# An antibody Fv against formate dehydrogenase subunit delta

The target was formate dehydrogenase subunit delta from Sporichthya, or possibly one domain of it.

Target sequence: MNTKPPPRPAVKQAMAIAAQYKDKPGDKAAMMVAAQIRMFWDPHMQKLLRDGIAAGEVDDPVILKAVDLI

Starting heavy and light variable domains: VH: QVQLVQSGAEVKKPGASVKVSCRASGYTIDDAFISWVRQAPGQGLEWMGWIDPEKGLKDYSQKLQGRVTMTTDTSTNTVYMELRTLQSDDTAVYYCARNAPDAGGGFYYTGLDVWGQGTTVTVSS VL: DVVMTQSPLSLPVTLGQPASISCRSSQSVNYGNGKSVLNWFQQGPGQSPRRLIYKGSNRSSGVPDRFSGSGSGTDFTLKISRVEAEDVGVYYCMQMSPSPSTFGGGTKVEIK

Predicted complex (target, then binder):
Amino acid sequence: MNTKPPPRPAVKQAMAIAAQYKDKPGDKAAMMVAAQIRMFWDPHMQKLLRDGIAAGEVDDPVILKAVDLI
Amino acid sequence: QVQLVQSGAEVKKPGASVKVSCRASGYTIDDAFISWVRQAPGQGLEWMGWIDPEKGLKDYSQKLQGRVTMTTDTSTNTVYMELRTLQSDDTAVYYCARNAPDAGGGFYYTGLDVWGQGTTVTVSS
Amino acid sequence: DVVMTQSPLSLPVTLGQPASISCRSSQSVNYGNGKSVLNWFQQGPGQSPRRLIYKGSNRSSGVPDRFSGSGSGTDFTLKISRVEAEDVGVYYCMQMSPSPSTFGGGTKVEIK
């Protein structure tokens, strides 16, 4: 039984970005995820990611840290 | 109307450092990323790194990691690139270039839309 | 790192004739939401590069409409419909990821 809500598309995209940097230290990975989001995501997509986090869809600490850097 | 104006040419000896300035006008540096790109004589373009002045994010090419530092001074609307421990193969023209979002203030960036005039750095003994 | 491969390396052209430059990437340059991160630049002799095309097919302001960009995924093309004398120089494609951005090796366009 899965207690975490299924991820919305913006969360899935953030998870895919974070996977690209899985070989990096967590602080560096978070910076790179934040940079990709700042470069390529419009404000609406960024809001959808924040909404997914608020809904409990994300437990990856890299993504949670990245959102603080956006 | 947006311009990036770089500091003048430099002649350096091996082992020295160089710090190139890139002053922006027509926009505030917090609104865009700045990339640095260099070009050795007769060669192609080589990406050096980028800096995000608003959030302090930065990344450097792996080749230059440990020798390059990029910084900002918002009071003068200027970005700096410092390259240390210079060698002869660092002889190049060094460019700053802006990566700014689309018109209308979005966060979706469009690529290196404005380039500085270049700064020639010559490293010779 | 994404490798960008341009062809040809040297492109002698006749004034008034079309020209075509190819750029291939070692992996897709469509970021996240299907949008391209591919740019094209022209560098005239002794000059800074200037951007011609961004996001694969968008012409920068002031760029003549004889320049067009097309392609997706890993294969991209810059076309000049009728080459003029001012089009000489070296053309570069570039994918713009956060790290690293990578350039093609360049294509030198010259009038034969």
């Amino acid at each position: 039984m899965n207690t975490k809500p299924p991820p919305r598309p913006a969360v899935k995209q953030a998870m895919a970005i974070a996977a690209q940097y899985k070989d990096k230290p967590g602080d560096k990975a978070a910076m790179m995820v934040a940079a990709q989001i700042r470069m390529f995501w419009d404000p609406h997509m960024q809001k959808l990611l924040r909404d997914g986090i608020a809904a409990g869809e994300v437990d990856d600490p890299v993504i949670l840290k990245a959102v603080d850097l956006i | 109307q947006v311009q990036l104006v770089q500091s003048g040419a430099e002649v350096k000896k091996p082992g020295a450092s160089v710090k190139v300035s890139c002053r922006a006008s027509g926009y505030t540096i917090d609104d865009a990323f700045i990339s640095w790109v260099r070009q050795a004589p007769g060669q192609g373009l080589e990406w050096m790194g980028w800096i995000d002045p608003e959030k302090g994010l930065k990344d450097y090419s792996q080749k230059l990691q440990g020798r390059v530092t990029m910084t900002t001074d918002t009071s003068t609307n200027t970005v700096y690139m410092e390259l240390r421990t210079l060698q002869s193969d660092d002889t190049a023209v060094y460019y700053c270039a802006r990566n700014a979002p689309d018109a209308g203030g979005g966060f979706y960036y469009t690529g290196l839309d404005v380039w500085g005039q270049g700064t020639t750095v010559t490293v010779s003994s | 790192d994404v490798v960008m491969t341009q062809s040809p390396l040297s492109l002698p052209v006749t004034l008034g004739q079309p020209a075509s430059i190819s750029c291939r990437s070692s992996q897709s340059v469509n970021y996240g939401n299907g949008k391209s991160v591919l740019n094209w630049f022209q560098q005239g002799p002794g000059q800074s590069p200037r951007r011609l095309i961004y996001k694969g097919s968008n012409r920068s302001s002031g760029v003549p409409d004889r320049f067009s960009g097309s392609g997706s995924g890993t294969d991209f093309t810059l076309k000049i419909s009728r080459v003029e004398a001012e089009d000489v120089g070296v053309y570069y494609c570039m994918q713009m990821s956060p790290s690293p951005s990578t350039f093609g090796g360049g294509t030198k366009v010259e009038i034969k």

The site centered on a helical stretch of the target from Lys28 to Phe40. At the start, heavy Asp52 and Glu54 formed salt bridges with its Arg38, and heavy Asp59 with its Lys28. Heavy Phe33, Trp50 and Tyr109 lay against its Met39, while light Tyr31, Val37 and Pro98 met its Phe40.

Numbering is sequential along each chain. Binder residues are marked heavy or light, and all others belong to the target. Every verdict on binding came from evaluating computed structures, and nothing was measured. Each variant was built on and compared with the best design so far, the incumbent.

## Heavy phenylalanine 107 to glycine and tyrosine 108 to phenylalanine; light tyrosine 31 to glutamate

Predicted binding was weaker. Light Tyr31 had rested on Gln36 and Phe40, whereas glutamate found no steady partner. Heavy Gly107 gave up marginal contacts, and the pose shifted. Heavy Phe108 settled against Phe40 and Trp41, but this apparently did not make up for the two rings removed.

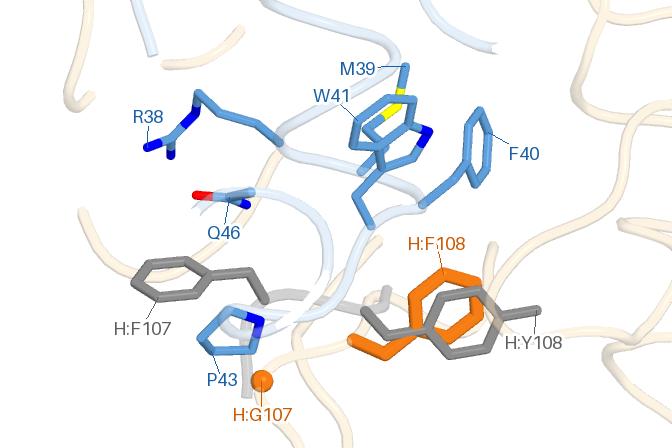
Heavy tyrosine 108 to phenylalanine and phenylalanine 107 to glycine near target Met39, Phe40 and Trp41, with old side chains gray, new ones orange and target residues blue. In every panel, a dashed line is a polar contact in that particular model; the description keeps to bonds found in a majority of the models.

## Heavy aspartate 59 to valine and tyrosine 108 to isoleucine

This pair was expected to reduce affinity sharply. Heavy Asp59 had paired with Lys28, which uncharged valine cannot do, and heavy Tyr108 had grazed Met39, Phe40 and Trp41. No reliable pose emerged, so the new contacts could not be read.

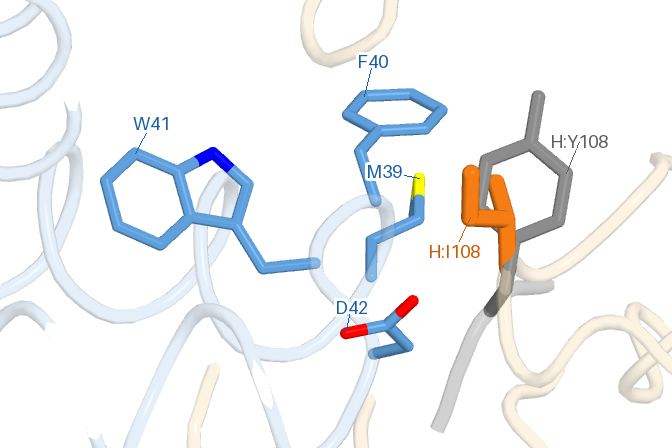
Heavy tyrosine 108 to isoleucine beside target Met39, Phe40, Trp41 and Asp42.

## Heavy phenylalanine 33 to leucine, phenylalanine 107 to leucine and tyrosine 108 to valine

The variant was a far poorer predicted binder and could not be placed with confidence. Heavy Phe33 had lain on Met39, while the other two rings had only brushed the target. All three replacements were still hydrophobic, suggesting that size or shape mattered at one or more of these positions.

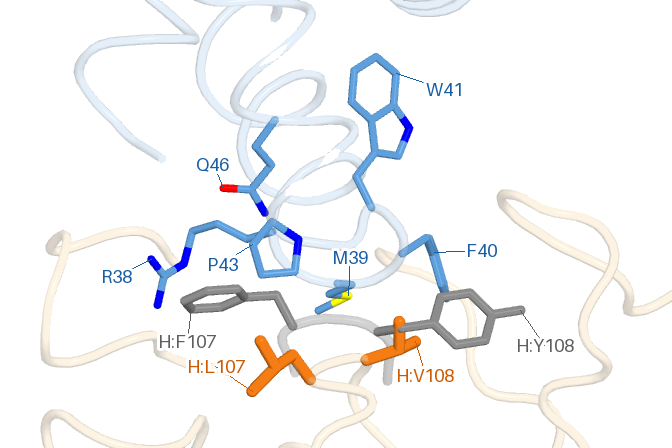
Heavy tyrosine 108 to valine and phenylalanine 107 to leucine near target Met39, Phe40 and Trp41.

## Heavy leucine 57 to phenylalanine and phenylalanine 107 to tyrosine

Together these were predicted to be helpful, and the variant became the incumbent. In CDR-H2, heavy Phe57 kept leucine's contacts with Met31, Ala34 and Ala35 and also reached Arg38 and Leu69. In CDR-H3, heavy 107 went from skimming Met39 and Phe40 to lying against Trp41 and Met45, with a hydrogen bond to Gln13. Tyrosine suits such a spot, offering a ring to the nonpolar residues and a hydroxyl to the amide.

Nearby, heavy Gly106 gained a backbone hydrogen bond to Asp42, and heavy Tyr109 traded Arg38 and Met39 for Phe40. Either replacement, or both, could have produced the gain.

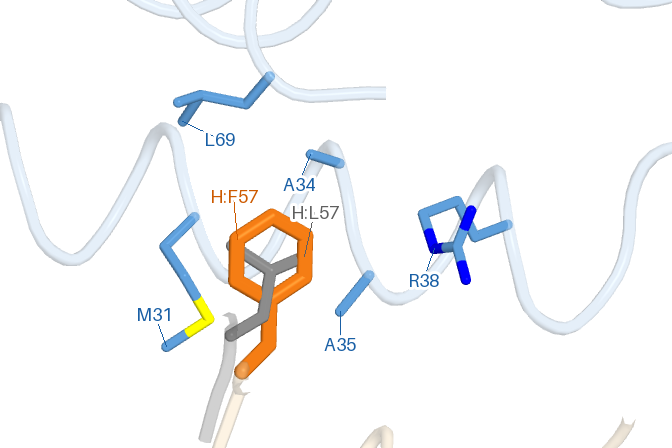
Heavy leucine 57 to phenylalanine among target Met31, Ala34, Ala35, Arg38 and Leu69.

## Heavy isoleucine 34 to valine, lysine 58 to threonine and proline 101 to arginine

Predicted binding was stronger, and all three were carried forward. The contacts did not explain why. Heavy 34 stayed off the target, heavy 58 remained at the fringe of Lys28 and Met31, and heavy Arg101 only just reached Arg38 and Met39. Heavy Thr110 took over from heavy Tyr109 against Phe40, hinting at an indirect effect on the loop.

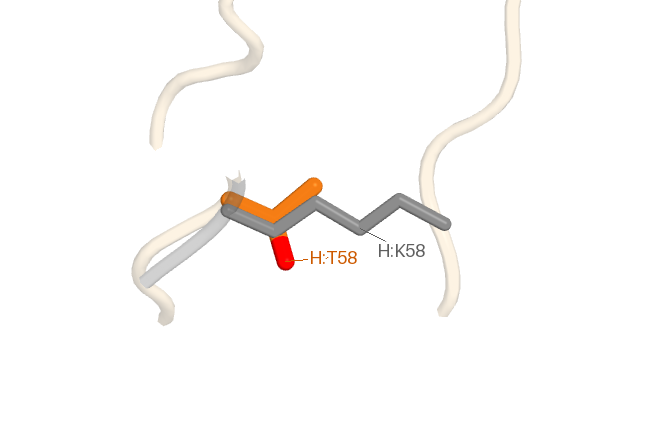
Heavy lysine 58 to threonine, with no target residue close enough to be drawn.

## Heavy glycine 106 to histidine, tyrosine 107 to aspartate and tyrosine 108 to isoleucine

This set was predicted to be harmful. Heavy His106 lost glycine's backbone bonds to Asp42, and heavy Asp107 kept none of tyrosine's contacts. Heavy Ile108 still touched Phe40 and Trp41 but lacked the backbone bond that tyrosine had made with Phe40. The loop seemed to have lost its close fit along the target's main chain.

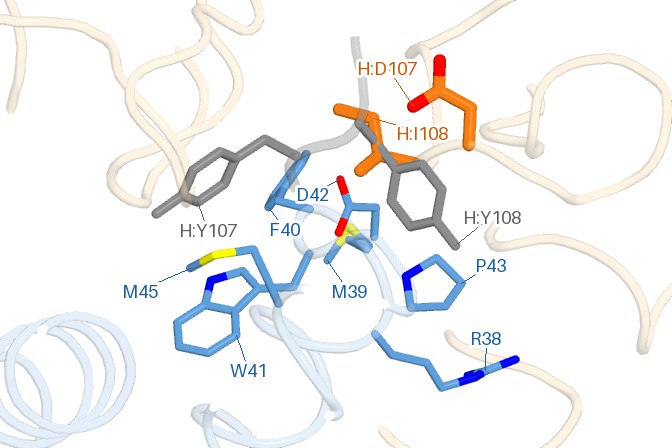
Heavy tyrosine 108 to isoleucine and tyrosine 107 to aspartate near target Phe40, Trp41, Asp42 and Met45.

## Heavy asparagine 99 to glutamine; light glycine 32 to leucine, glycine 34 to leucine and lysine 35 to phenylalanine

The result was a better predicted binder and the new incumbent. In CDR-L1, light Gly32 had scarcely reached Gln13, whereas leucine nestled against both Gln13 and Ile17. Light Leu34 and Phe35 made faint new contacts with Gln13 and Phe40 respectively, and heavy 99 stayed marginal at Met39. Covering Ile17 with a nonpolar side chain was a plausible source of the gain, though it was not tested alone, and a few contacts were lost elsewhere.

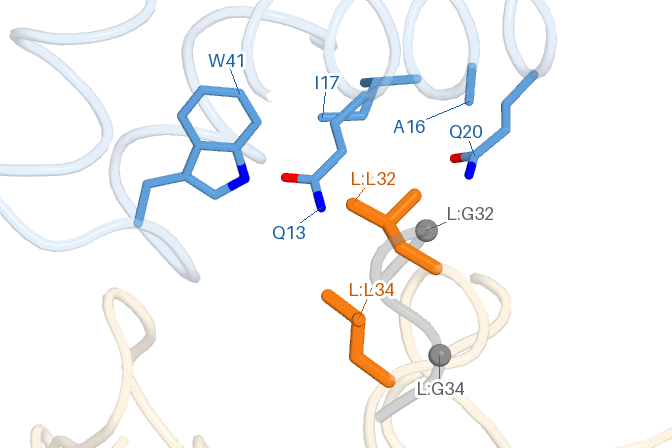
Light glycine 32 to leucine and glycine 34 to leucine near target Gln13, Ala16, Ile17 and Gln20.

## Heavy glycine 106 to serine and tyrosine 108 to phenylalanine; light leucine 34 to tyrosine and valine 37 to proline

These replacements were expected to reduce affinity. Heavy Ser106 lost the backbone bond with Asp42. Heavy Phe108 kept its backbone bond with Phe40 but no longer rested on that residue or Trp41, and light Pro37 also let go of Phe40. Light Tyr34 gained a hydrogen bond to Gln13, apparently too little to compensate.

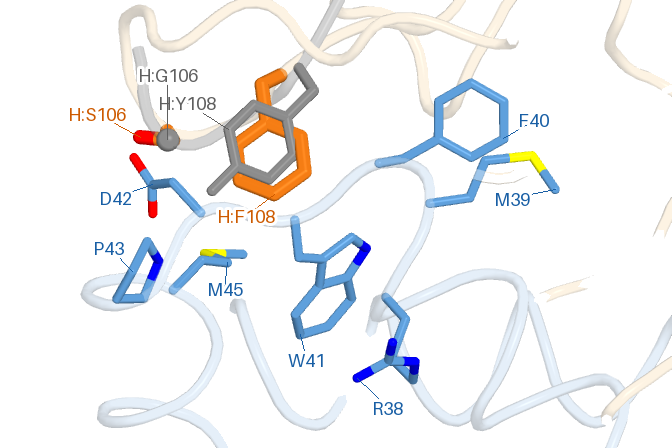
Heavy tyrosine 108 to phenylalanine and glycine 106 to serine beside target Phe40, Trp41, Asp42 and Met45.

## Heavy phenylalanine 33 to arginine, aspartate 52 to asparagine and tyrosine 107 to histidine

Predicted binding was much weaker, with no trustworthy pose. Heavy Phe33 had covered Ala35, Arg38 and Met39, and heavy Asp52 had paired with Arg38. Adding a positive charge there while removing a negative one probably disfavored the target's arginine. The contacts of heavy Tyr107 with Gln13, Trp41 and Met45 were also at stake.

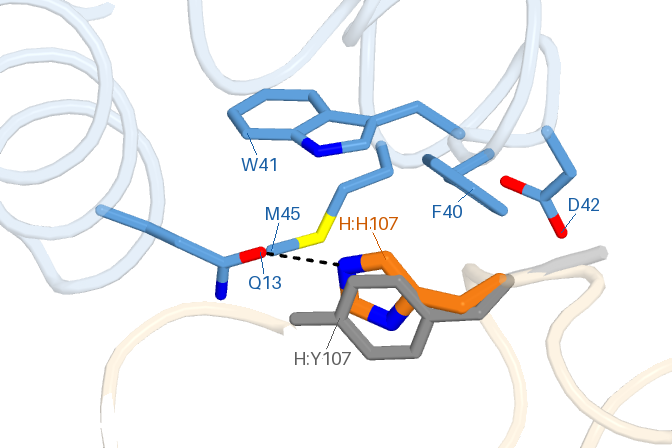
Heavy tyrosine 107 to histidine near target Gln13, Trp41 and Met45.

## Heavy alanine 32 to histidine; light serine 101 to tyrosine

The pair was predicted to be harmless but no real advance, so the incumbent stayed. Heavy 32 had no steady contact before or after. Light Tyr101 reached Met39, which serine had not, but heavy Thr110 lost its packing there, so one contact may simply have replaced another.

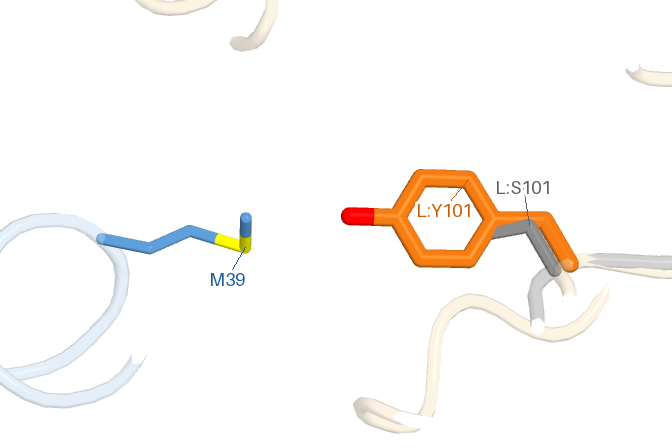
Light serine 101 to tyrosine beside target Met39.

## Heavy phenylalanine 33 to proline, phenylalanine 57 to asparagine, tyrosine 108 to histidine and threonine 110 to tyrosine

This combination was predicted to be severely harmful, and the binder's placement was uncertain. It removed the phenylalanines covering Met31, Ala35 and Met39 and the tyrosine on Phe40 and Trp41. It also put a bulky ring where heavy Thr110 had hydrogen-bonded to the backbone of Met39. No single cause could be picked out.

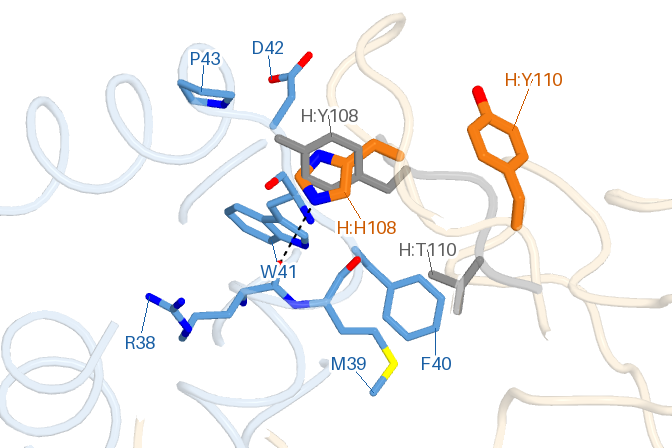
Heavy tyrosine 108 to histidine and threonine 110 to tyrosine near target Met39, Phe40 and Trp41.

## Heavy phenylalanine 33 to isoleucine, aspartate 59 to asparagine, glycine 106 to valine and tyrosine 108 to arginine

Expected affinity fell steeply. Heavy Ile33 held Met39 but lost Ala35 and Arg38, and heavy Arg108 lost the packing against Phe40 and Trp41. Heavy Asn59 still met Met32, and heavy Val106 added Met45. Both heavy 106 and 108 kept their backbone bonds, which suggested that those bonds were insufficient without the aromatic packing.

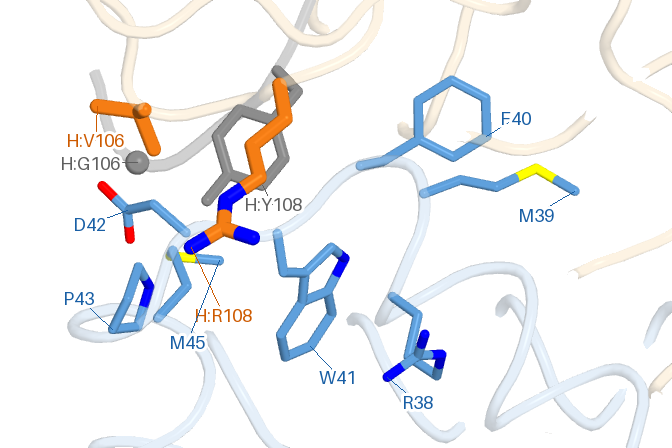
Heavy tyrosine 108 to arginine and glycine 106 to valine beside target Phe40, Trp41, Asp42 and Met45.

## Heavy aspartate 52 to asparagine and glycine 106 to lysine; light phenylalanine 35 to leucine

A much poorer predicted binder resulted. Heavy Asn52, similar in shape to aspartate but neutral, lost the salt bridge and hardly touched Arg38. Heavy Lys106 exchanged the backbone bond with Asp42 for contact with Met45, and light Leu35 dropped a faint contact with Phe40. Heavy Asp59 regained its salt bridge with Lys28, which seemed no substitute for the polar links lost.

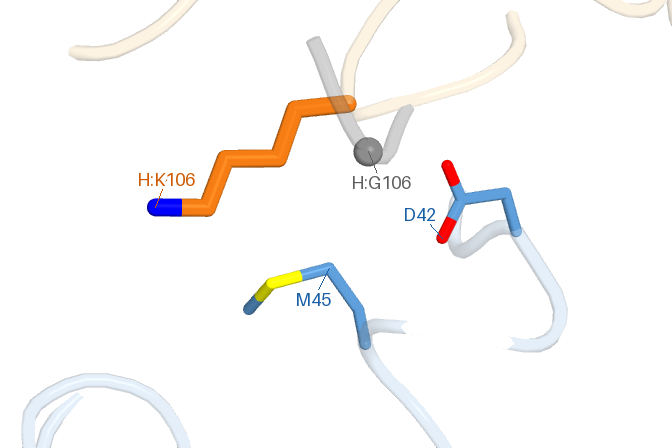
Heavy glycine 106 to lysine near target Asp42 and Met45.

## Heavy tyrosine 107 to arginine and tyrosine 108 to aspartate; light leucine 32 to valine

The three were predicted to be harmful together. Neither charged residue held any of the tyrosines' contacts, consistent with a poor match to the nonpolar Phe40, Trp41 and Met45. Heavy Gly106 also lost its bond with Asp42. The shorter light Val32 kept Gln13 but no longer reached Ile17.

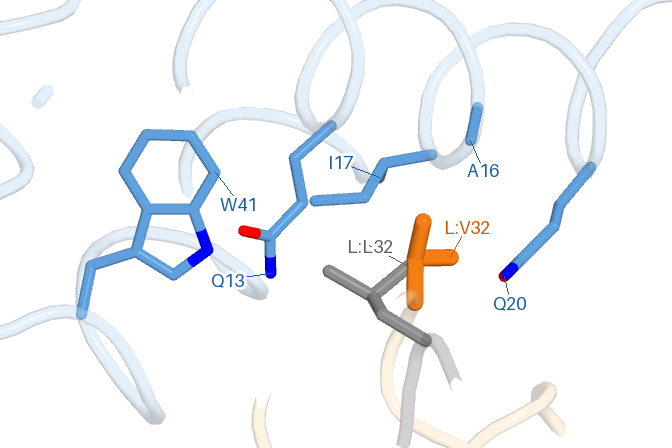
Light leucine 32 to valine near target Gln13 and Ile17.

## Heavy phenylalanine 57 to methionine, tyrosine 107 to isoleucine and tyrosine 108 to leucine; light tyrosine 31 to threonine

Predicted binding was far weaker. Heavy Met57 preserved the contacts with Met31 and Ala35, but none of the residues replacing a tyrosine held the target, and the pose shifted. Light Tyr31 had both packed against and hydrogen-bonded to Gln36 and Trp41, a reach that threonine lacks. Aliphatic side chains appeared to be poor stand-ins for the CDR-H3 tyrosines.

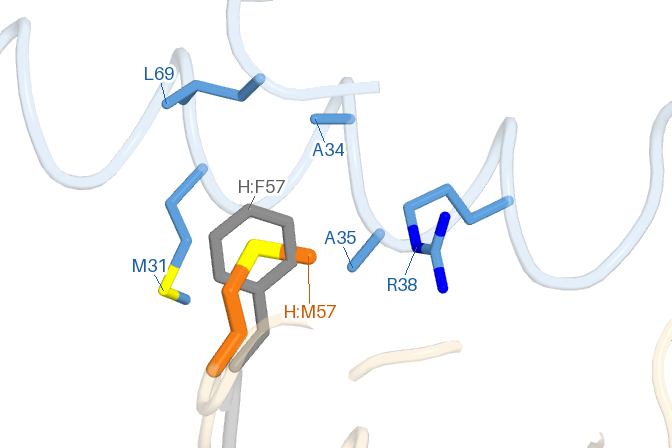
Heavy phenylalanine 57 to methionine near target Met31, Ala34 and Ala35.

## Heavy aspartate 59 to asparagine; light leucine 32 to asparagine and leucine 34 to tyrosine

This variant was a poorer predicted binder. Heavy Asn59 still touched Met32, and light Tyr34 again hydrogen-bonded to Gln13. However, the polar light Asn32 left Ile17 and only brushed Gln13 and Trp41, while heavy Tyr107 lost Met45. Reduced nonpolar contact was a likely explanation.

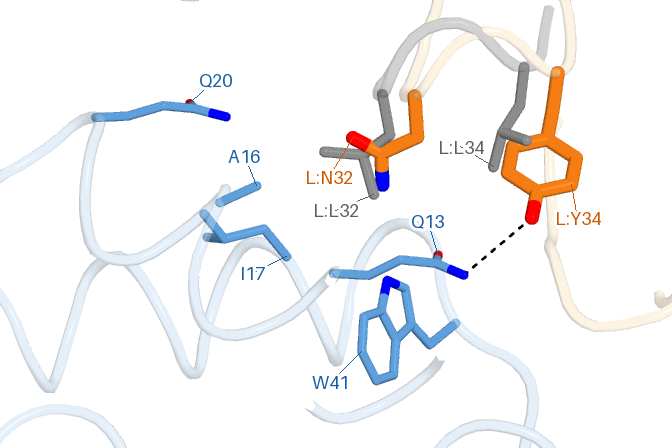
Light leucine 32 to asparagine and leucine 34 to tyrosine near target Gln13, Ile17 and Trp41.

## The final design and what the target wants

The best design carried heavy Val34, Phe57, Thr58, Gln99, Arg101 and Tyr107 with light Leu32, Leu34 and Phe35. It was a far better predicted binder than the start, with a confidently modelled interface.

Final sequences: VH: QVQLVQSGAEVKKPGASVKVSCRASGYTIDDAFVSWVRQAPGQGLEWMGWIDPEKGFTDYSQKLQGRVTMTTDTSTNTVYMELRTLQSDDTAVYYCARQARDAGGGYYYTGLDVWGQGTTVTVSS VL: DVVMTQSPLSLPVTLGQPASISCRSSQSVNYLNLFSVLNWFQQGPGQSPRRLIYKGSNRSSGVPDRFSGSGSGTDFTLKISRVEAEDVGVYYCMQMSPSPSTFGGGTKVEIK

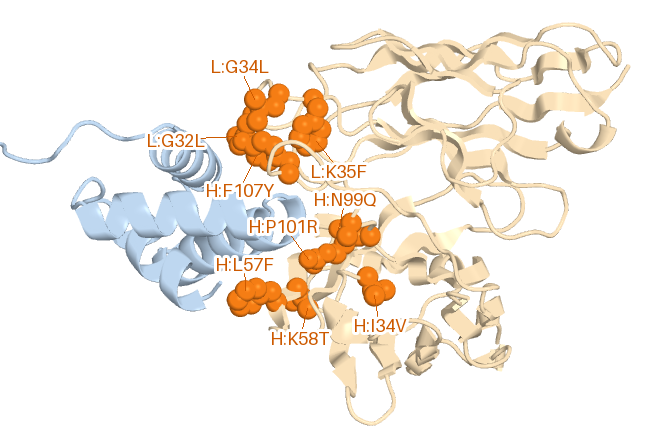
The whole final complex, with the target pale blue, the binder pale orange and side chains that differ from the start as orange spheres.

Because replacements always came in groups, the preferences at single positions remain inferences. The predictions favored aromatic cover for the target's nonpolar surface: heavy Phe33 and Trp50 over Ala35 and Met39, and heavy Phe57 over Met31 and Ala35. Around Phe40 and Trp41 they favored tyrosines at heavy 107, heavy 108 and light 31, supported by light Val37 and heavy Thr110. Leucine at light 32 extended the interface to Ile17.

Among polar contacts, the predictions favored acidic heavy Asp52 and Glu54 beside Arg38, and backbone bonds from heavy Gly106 to Asp42 and heavy Tyr108 to Phe40. The salt bridge to Lys28 appeared dispensable, as the final design lacked it.

The changes to avoid, on these predictions, were replacing heavy Phe33 or any of those three tyrosines, neutralizing heavy Asp52, adding a side chain at heavy 106, and making light 32 shorter or polar. Every variant containing one of these was a poorer predicted binder than its incumbent.